# Side-chain recognition between a nanobody and an EthD domain protein

The target was an EthD domain-containing protein from Chloroflexota.

Target sequence: MHKLVILVEPLDDEQAFDDIWPHFLHLSERMPGLQREATCRVEDVLYGRYQLAFIHELYFESAAAIQAAMISPDGQAAGELLQKMTAGRMTLLIADHKEDELENIRKYHQPANSDDRTRRA

Starting nanobody, numbered sequentially and not by an antibody scheme: DVQLVESGGGLVQPGGSLRLSCAASGRTLSDYNMGWFRQAPGKEREFIGAIRWSSGETYYALSEKGRFTISRDNSKNTLYLQMNSLRPEDTAVYYCAAFEGRRIWFGPEFYWGQGTLVTVSS

This is the structural model for those sequences.
């Protein structure tokens, strides 16, 4: 699974960004092949000197699916809006995303007859 | 800055095949994607697929289900579209395009060919 990650720097007018955000979501959620999205507001930077205020993740089957989504009409409109609403104070990246379930982690630390919790996760 | 010339369109029967070509000139393509779009009468332009020129990696519209294949000849700066099992609904003007990969989401500058007509009819 691959994801398109939007990292937004602190903006001069956060209220203006927040006011436009629902319109961005309307466009981006219509992109072909989108499987999942996640949004994080950065509350505190615990270490380092990077300034980020906002993280948004868009999940796709592959990097090729991300490229096809970005070139679609809704993708182009979403990207154009994103550039305007951030004034370019952002970083875009494509990442190979891997998740591991807690049940798998517990299996490595416990005997093989551990009760299975995977259906409840 | 990039000039694109399509060729290979024409009349073809349902179930037939056709290969479109797009010759590029003017600039080095290493930072570009090259791809195919089509526009049927009365419809919006539709993305078919593209190739990242530097790597040769292809990607297709989600709706595309394997009847069309994109390839390139790097020595001739030529992009190809192989169309198989053609249907009347594939009738459209087919456009070649070049666009920068790094700016794909920020309204990339597109360089367009003039288009080549494909008609699928008995």
């Amino acid at each position: 699974m691959h994801k398109l990650v939007i990292l937004v720097e602190p903006l001069d007018d956060e209220q203006a960004f927040d006011d436009i955000w629902p319109h961005f979501l309307h466009l981006s959620e219509r992109m072909p092949g989108l499987q999942r999205e996640a949004t994080c507001r950065v509350e505190d930077v615990l270490y380092g000197r990077y300034q980020l205020a906002f993280i948004h993740e868009l999940y796709f089957e592959s990097a090729a699916a991300i490229q096809a989504a970005m070139i679609s009409p809704d993708g182009q409109a979403a990207g154009e809006l994103l550039q305007k609403m951030t004034a370019g104070r952002m970083t875009l990246l494509i990442a190979d995303h891997k998740e591991d379930e807690l049940e798998n982690i517990r299996k490595y630390h416990q005997p093989a007859n551990s009760d299975d919790r995977t259906r409840r996760a | 800055d990039v000039q694109l010339v399509e060729s290979g369109g024409g009349l073809v029967q349902p179930g037939g095949s056709l290969r479109l070509s797009c010759a590029a000139s003017g600039r080095t393509l290493s930072d570009y994607n090259m791809g195919w779009f089509r526009q049927a009468p009365g419809k919006e332009r539709e993305f078919i697929g593209a190739i990242r020129w530097s790597s040769g990696e292809t990607y297709y519209a989600l709706s595309e289900k394997g009847r069309f294949t994109i390839s390139r000849d790097n020595s001739k700066n030529t992009l190809y579209l192989q169309m198989n099992s053609l249907r009347p609904e594939d009738t459209a003007v087919y456009y070649c395009a070049a666009f920068e990969g790094r700016r794909i989401w920020f309204g990339p500058e597109f360089y367009w060919g003039q288009g080549t007509l494909v008609t699928v009819s008995s």

All structures and changes in binding described here came from a computational assessment of predicted interfaces, and none was measured.

## CDR3 and the surface around target I71

The first candidate carried F99S in the nanobody's CDR3, where the phenylalanine had rested against target I71. Predicted binding was reduced, and the starting design remained the parent, the design on which further changes were made. The variant could not be placed reliably on the target. Serine was probably too small and polar to cover an isoleucine as the ring had.

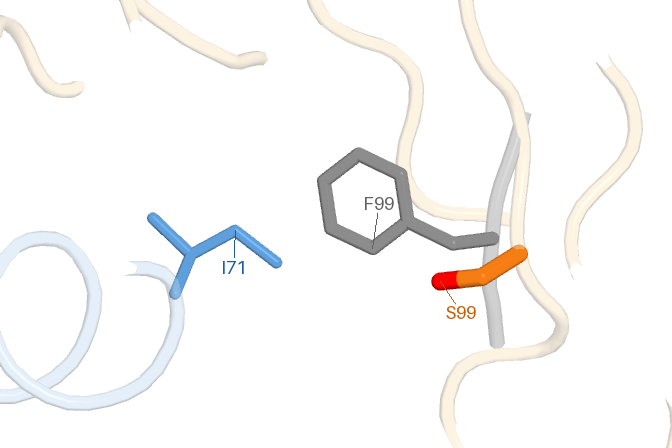
F99S overlaid on the parent's pose, with the old side chain in gray, the new one in orange and target I71 in blue. In every panel, a dashed line is a polar contact in that particular model; the text follows the consensus of the predictions, so the two can differ.

F99R exchanged the same ring, and its contact with target I71, for a long, positively charged side chain. Predicted affinity was lower than the parent's, and no dependable pose emerged. Length alone apparently did not replace a flat, nonpolar face.

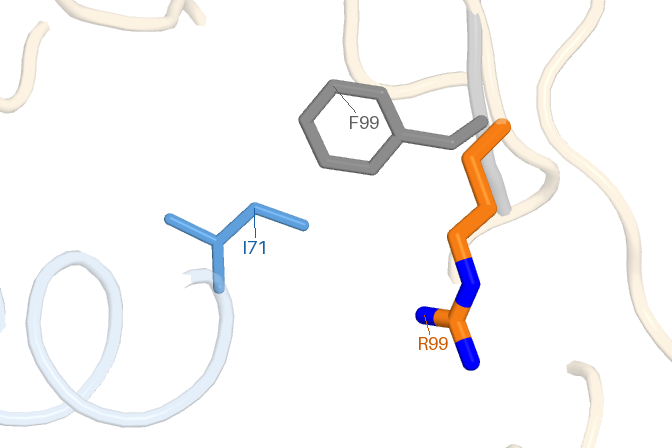
F99R overlaid on the parent's pose, beside target I71.

E109V removed a charge from a CDR3 position that had no steady contact with the target. This candidate was predicted to bind more weakly, and its placement was uncertain. The contacts did not explain the loss, although an effect on the shape of the loop was possible.

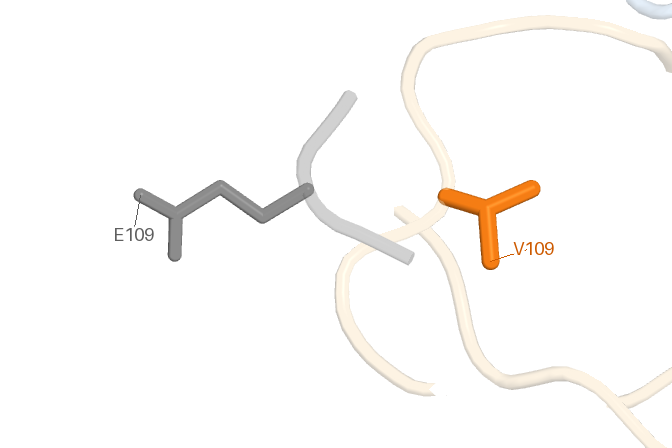
E109V overlaid on the parent's pose, with no target residue near enough to be drawn.

Binder I104, also in CDR3, lay against target M70 and I71 while its backbone formed a hydrogen bond with target Q76. With the change I104F, predicted affinity fell. The model found no convincing arrangement for the complex. Both residues are hydrophobic, so the likely difficulty was fitting a broad ring where a compact, branched side chain had sat.

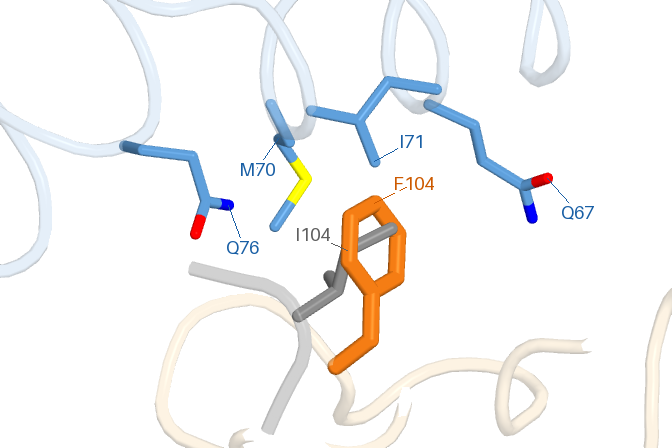
I104F with target Q67, M70, I71 and Q76.

F110P replaced another CDR3 ring that leaned on target I71. Predicted binding was greatly improved, and this candidate became the parent. The proline made no lasting contact with the target, but the nanobody shifted its pose. Binder E57 now met target A64, binder Y59 gained target A65 and lost Q67, and binder F99 reached target Q76. Binder W105 gave up its contacts with target F24 and M31. Because proline restricts the backbone, the gain may have come from a loop conformation that seated the other residues better.

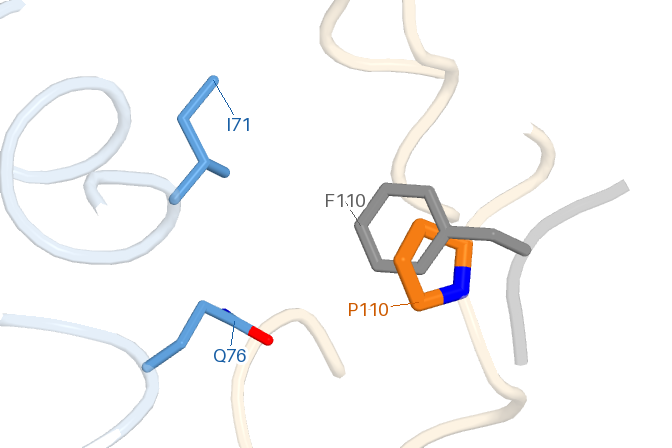
F110P with target I71 and Q76.

## The CDR2 tyrosine

In the new parent, binder Y59 lay over target A65 and A68 and made a hydrogen bond to the backbone of target G33. Y59F removed only its hydroxyl group. Predicted affinity fell sharply, and the pose became unreliable. With the ring retained, the result suggested that the polar tip of the tyrosine helped to position CDR2.

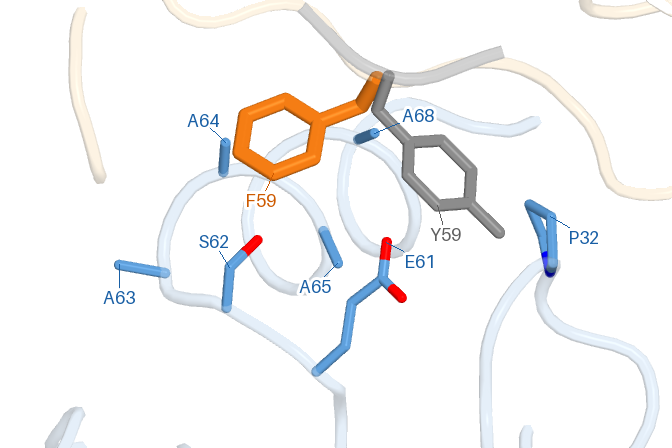
Y59F overlaid on the parent's pose, with target residues including P32, E61, A64, A65 and A68.

## The CDR3 approach to the target helices

F99Q put an amide in place of the binder ring that now touched both I71 and Q76 of the target. The candidate was predicted to bind much more weakly than the parent. Its contacts could not be assigned with confidence. Like serine and arginine, glutamine probably offered too little nonpolar surface of the shape needed to cover target I71.

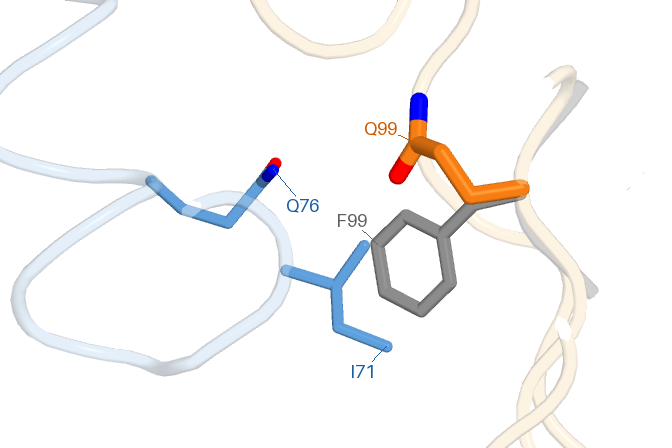
F99Q with target I71 and Q76.

G101V added a branched side chain to a CDR3 glycine that had no consistent partner on the target. Predicted binding was greatly reduced, with no well-defined pose. No lost contact accounted for this. Glycine allows backbone angles and tight spaces that valine does not, and the loop may have depended on one or both.

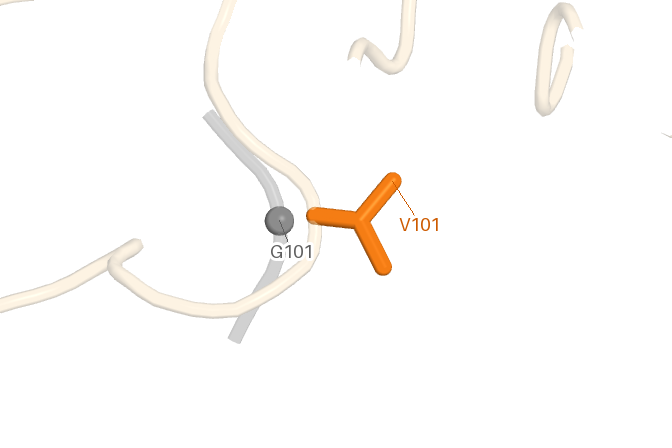
G101V, with no target residue close enough to be shown.

I104A shortened the binder side chain that, in this parent, fitted against target Q67, M70 and I71, with its backbone hydrogen-bonded to target Q76. Predicted affinity was much lower, and the model did not settle on a complex. Alanine could in principle have kept the backbone bond, so lost side-chain packing was the likelier cause. Taken with I104F, this pointed to a site that suited a medium-sized aliphatic group.

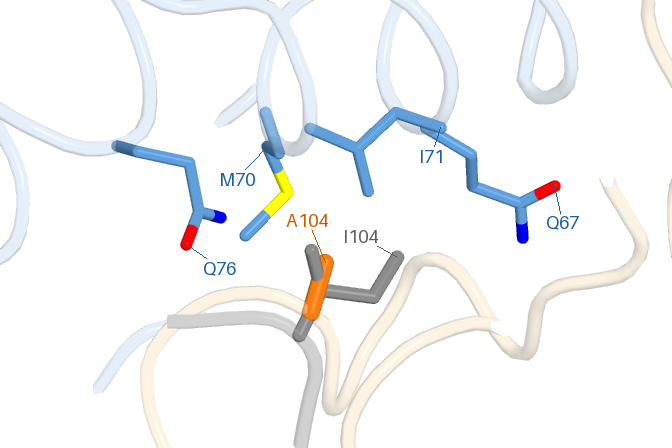
I104A with target Q67, M70, I71 and Q76.

## CDR2 beside target A64

Binder E57 touched target A64, and E57I made this CDR2 position hydrophobic. A large fall in predicted affinity followed, leaving no trustworthy pose. The contact with alanine did not explain it. Glutamate's charge or its flexible, unbranched stem may have mattered, since a residue can touch a methyl group while keeping its tip in water.

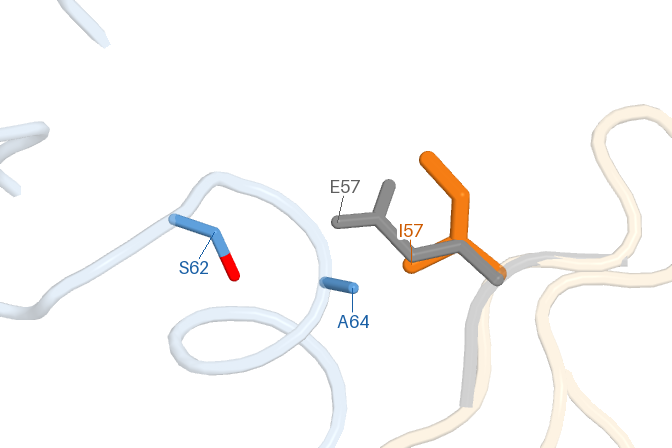
E57I overlaid on the parent's pose, with target S62 and A64.

## CDR3 where target helix meets strand

Binder F106 reached Q83 on a target helix, as well as the target's strand residues M90 and L92. The candidate carrying F106P was predicted to bind far more weakly. It could not be positioned with any certainty. Proline removed the aromatic ring and constrained the backbone at once, and either effect could have disturbed this part of CDR3. The exchange that had helped at binder position 110 did not carry over to this site.

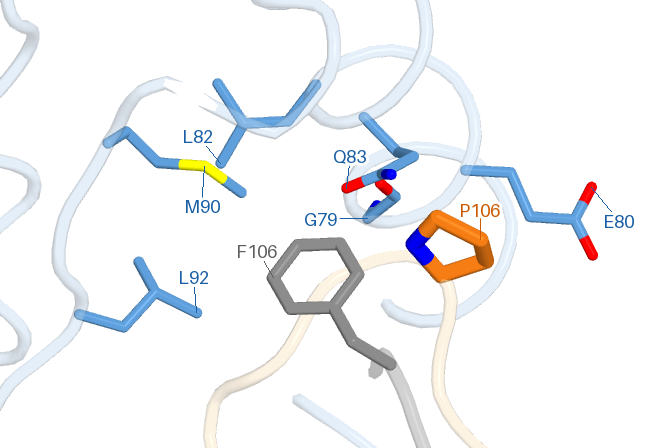
F106P overlaid on the parent's pose, with target residues including L82, Q83, M90 and L92.

F106L offered an aliphatic side chain in place of the ring that touched target Q83, M90 and L92. Predicted binding was reduced, though less than with proline. Leucine still met target Q83 and L92 but no longer reached M90. Elsewhere, binder Y59 traded target A65 for Q67, and binder W105 regained target M31. Leucine seemed to supply the hydrophobic character this patch needed without the full reach of phenylalanine.

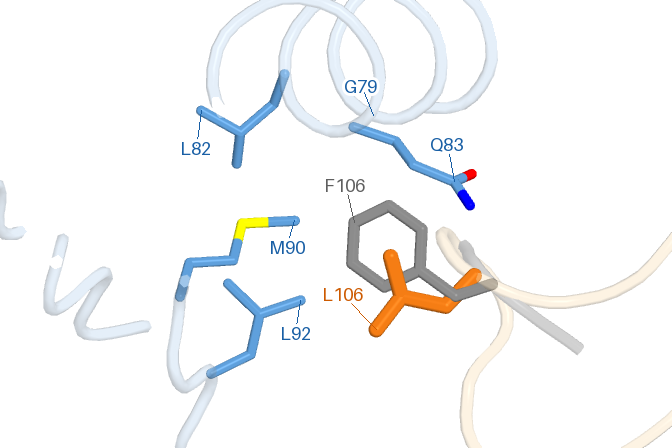
F106L with target G79, L82, Q83, M90 and L92.

## The helix face from target A64 to I71

F99V placed a small hydrophobic residue where the binder's ring had spanned target I71 and Q76. Predicted affinity fell steeply, and no reliable binding mode was found. Serine, arginine, glutamine and valine had all fared worse than phenylalanine, which suggested that the position needed the size and shape of the ring as well as its nonpolar character.

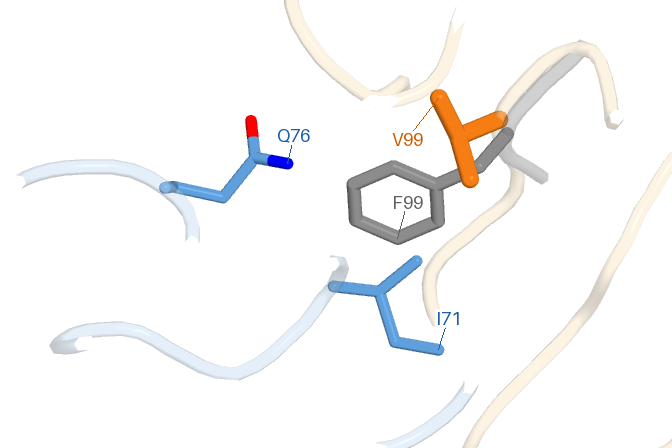
F99V with target I71 and Q76.

A50M lengthened a CDR2 side chain that had touched only target A68. The candidate was predicted to bind more tightly and became the parent, with F110P retained. Methionine kept the contact with target A68 and extended to A64, Q67 and I71, while R45 in the binder's framework gained a contact with target P73. Residues three or four apart share a face of a helix, and the flexible methionine probably filled space along that face that alanine had left open.

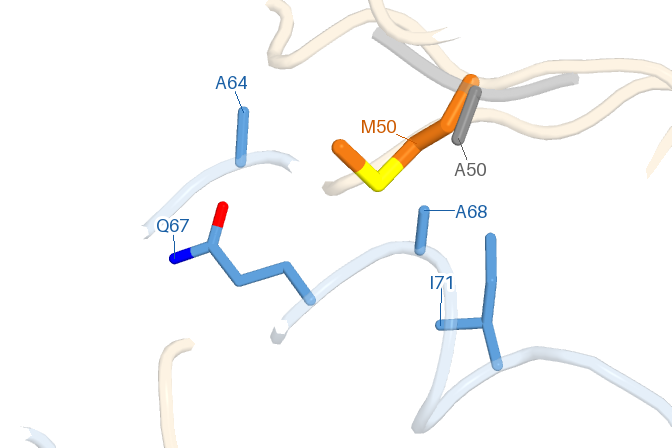
A50M with target A64, Q67, A68 and I71.

In CDR1, binder N33 only grazed target Q67. The change N33M left predicted binding essentially unchanged and was not carried forward. Methionine made fuller contact with target Q67, but packing against this polar, flexible side chain apparently brought little net benefit.

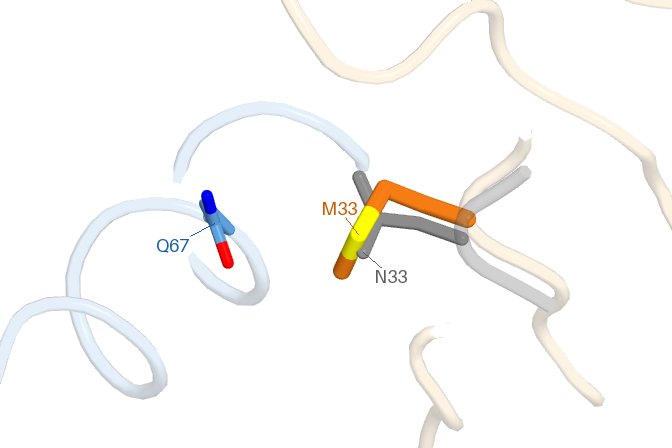
N33M with target Q67.

Y59L replaced the CDR2 tyrosine, which in this parent lay across target A64, A65 and A68. Predicted binding was strongly reduced, and the variant's position on the target was left in doubt. Leucine lacked both the ring and the hydroxyl. Since phenylalanine had also caused a large predicted loss, the whole tyrosine appeared to matter, although its earlier hydrogen bond to target G33 was not evident in this parent.

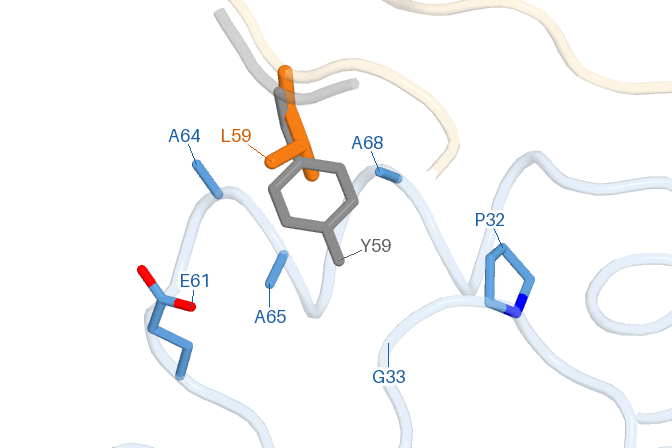
Y59L with target P32, G33, E61, A64, A65 and A68.

E57Y introduced a large, neutral ring at the CDR2 position that rested on target A64. Predicted affinity was far lower than the parent's, and the model gave no firm pose. Isoleucine and tyrosine differ in shape, but both removed the negative charge and broadened the side chain. Either effect might have been responsible, and the contacts did not distinguish between them.

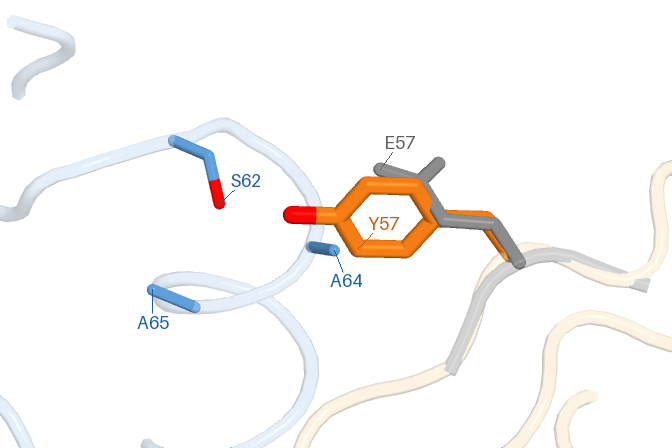
E57Y overlaid on the parent's pose, with target S62, A64 and A65.

N33V put a compact, branched side chain in place of the CDR1 asparagine that skimmed target Q67. Predicted affinity rose, and the change was kept. Valine itself only brushed target Q67 and I71. Around it, binder R52 gained a contact with target A64 as binder M50 lost its own, and the backbone of binder G101 formed a hydrogen bond to target Q67. Methionine at position 33 had made more direct contact to no advantage, so valine probably acted by settling the neighboring loops.

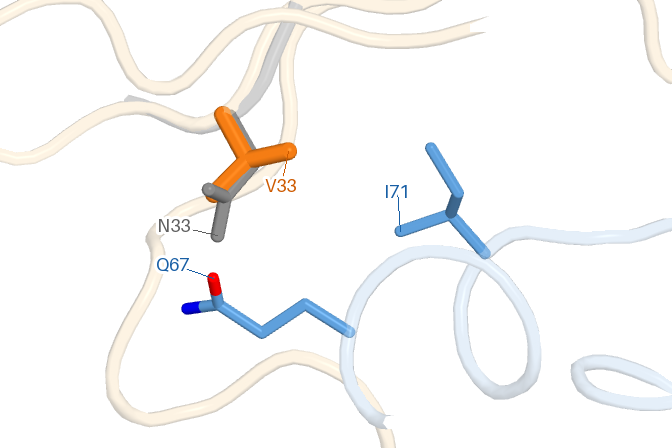
N33V with target Q67 and I71.

## The interface as a whole

The best design of the series combined N33V, A50M and F110P. Its predicted affinity was much higher than that of the starting nanobody, and its interface was modelled with confidence.

Final sequence: DVQLVESGGGLVQPGGSLRLSCAASGRTLSDYVMGWFRQAPGKEREFIGMIRWSSGETYYALSEKGRFTISRDNSKNTLYLQMNSLRPEDTAVYYCAAFEGRRIWFGPEPYWGQGTLVTVSS

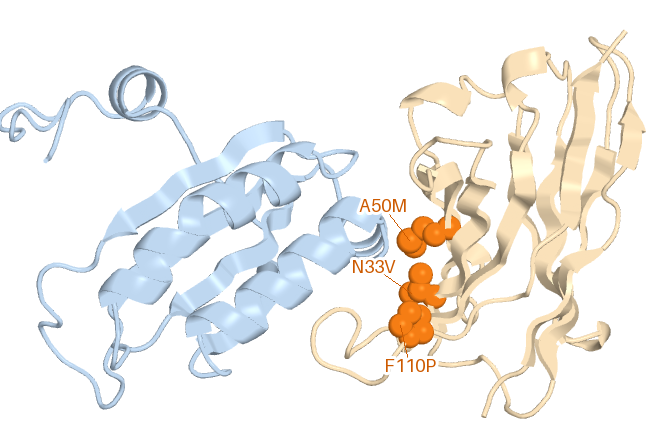
The whole final complex, with the target in pale blue, the binder in pale orange and the side chains that differ from the start as orange spheres.

The predictions favored a binder that covered the target's helical surface from A64 to I71 with closely fitted side chains. Target I71 was central, surrounded by the binder's framework residues F37 and F47 together with M50, F99 and I104. Among the residues compared, the preferred ones were a long, flexible, nonpolar side chain at binder position 50, an aromatic ring at 99 and a medium-sized, branched one at 104. Over the target's alanines, tyrosine was favored at binder position 59 and glutamate at 57.

A second, largely hydrophobic patch received binder W105 and F106. The tryptophan lay among target L4, M70, G75, A78, G79, L82 and L92 and hydrogen-bonded to the backbone of M70 and G75, while the phenylalanine met target L82, Q83 and M90. Other polar contacts included a hydrogen bond from binder R52 to target Q67 and a salt bridge from binder E44 to target R30, although E44 also lay near the like charge of target D74. Binder W105, R52 and the framework residues were never varied, so their importance was inferred from the modelled structure alone.

Binder positions with little side-chain contact also counted, and there the predictions favored valine at 33, glycine at 101, glutamate at 109 and proline at 110, probably for their effects on loop shape. They argued against polar or small residues at 99, a much smaller or bulkier residue at 104, bulky neutral replacements at 57, and loss of the hydroxyl at 59 or the ring at 106.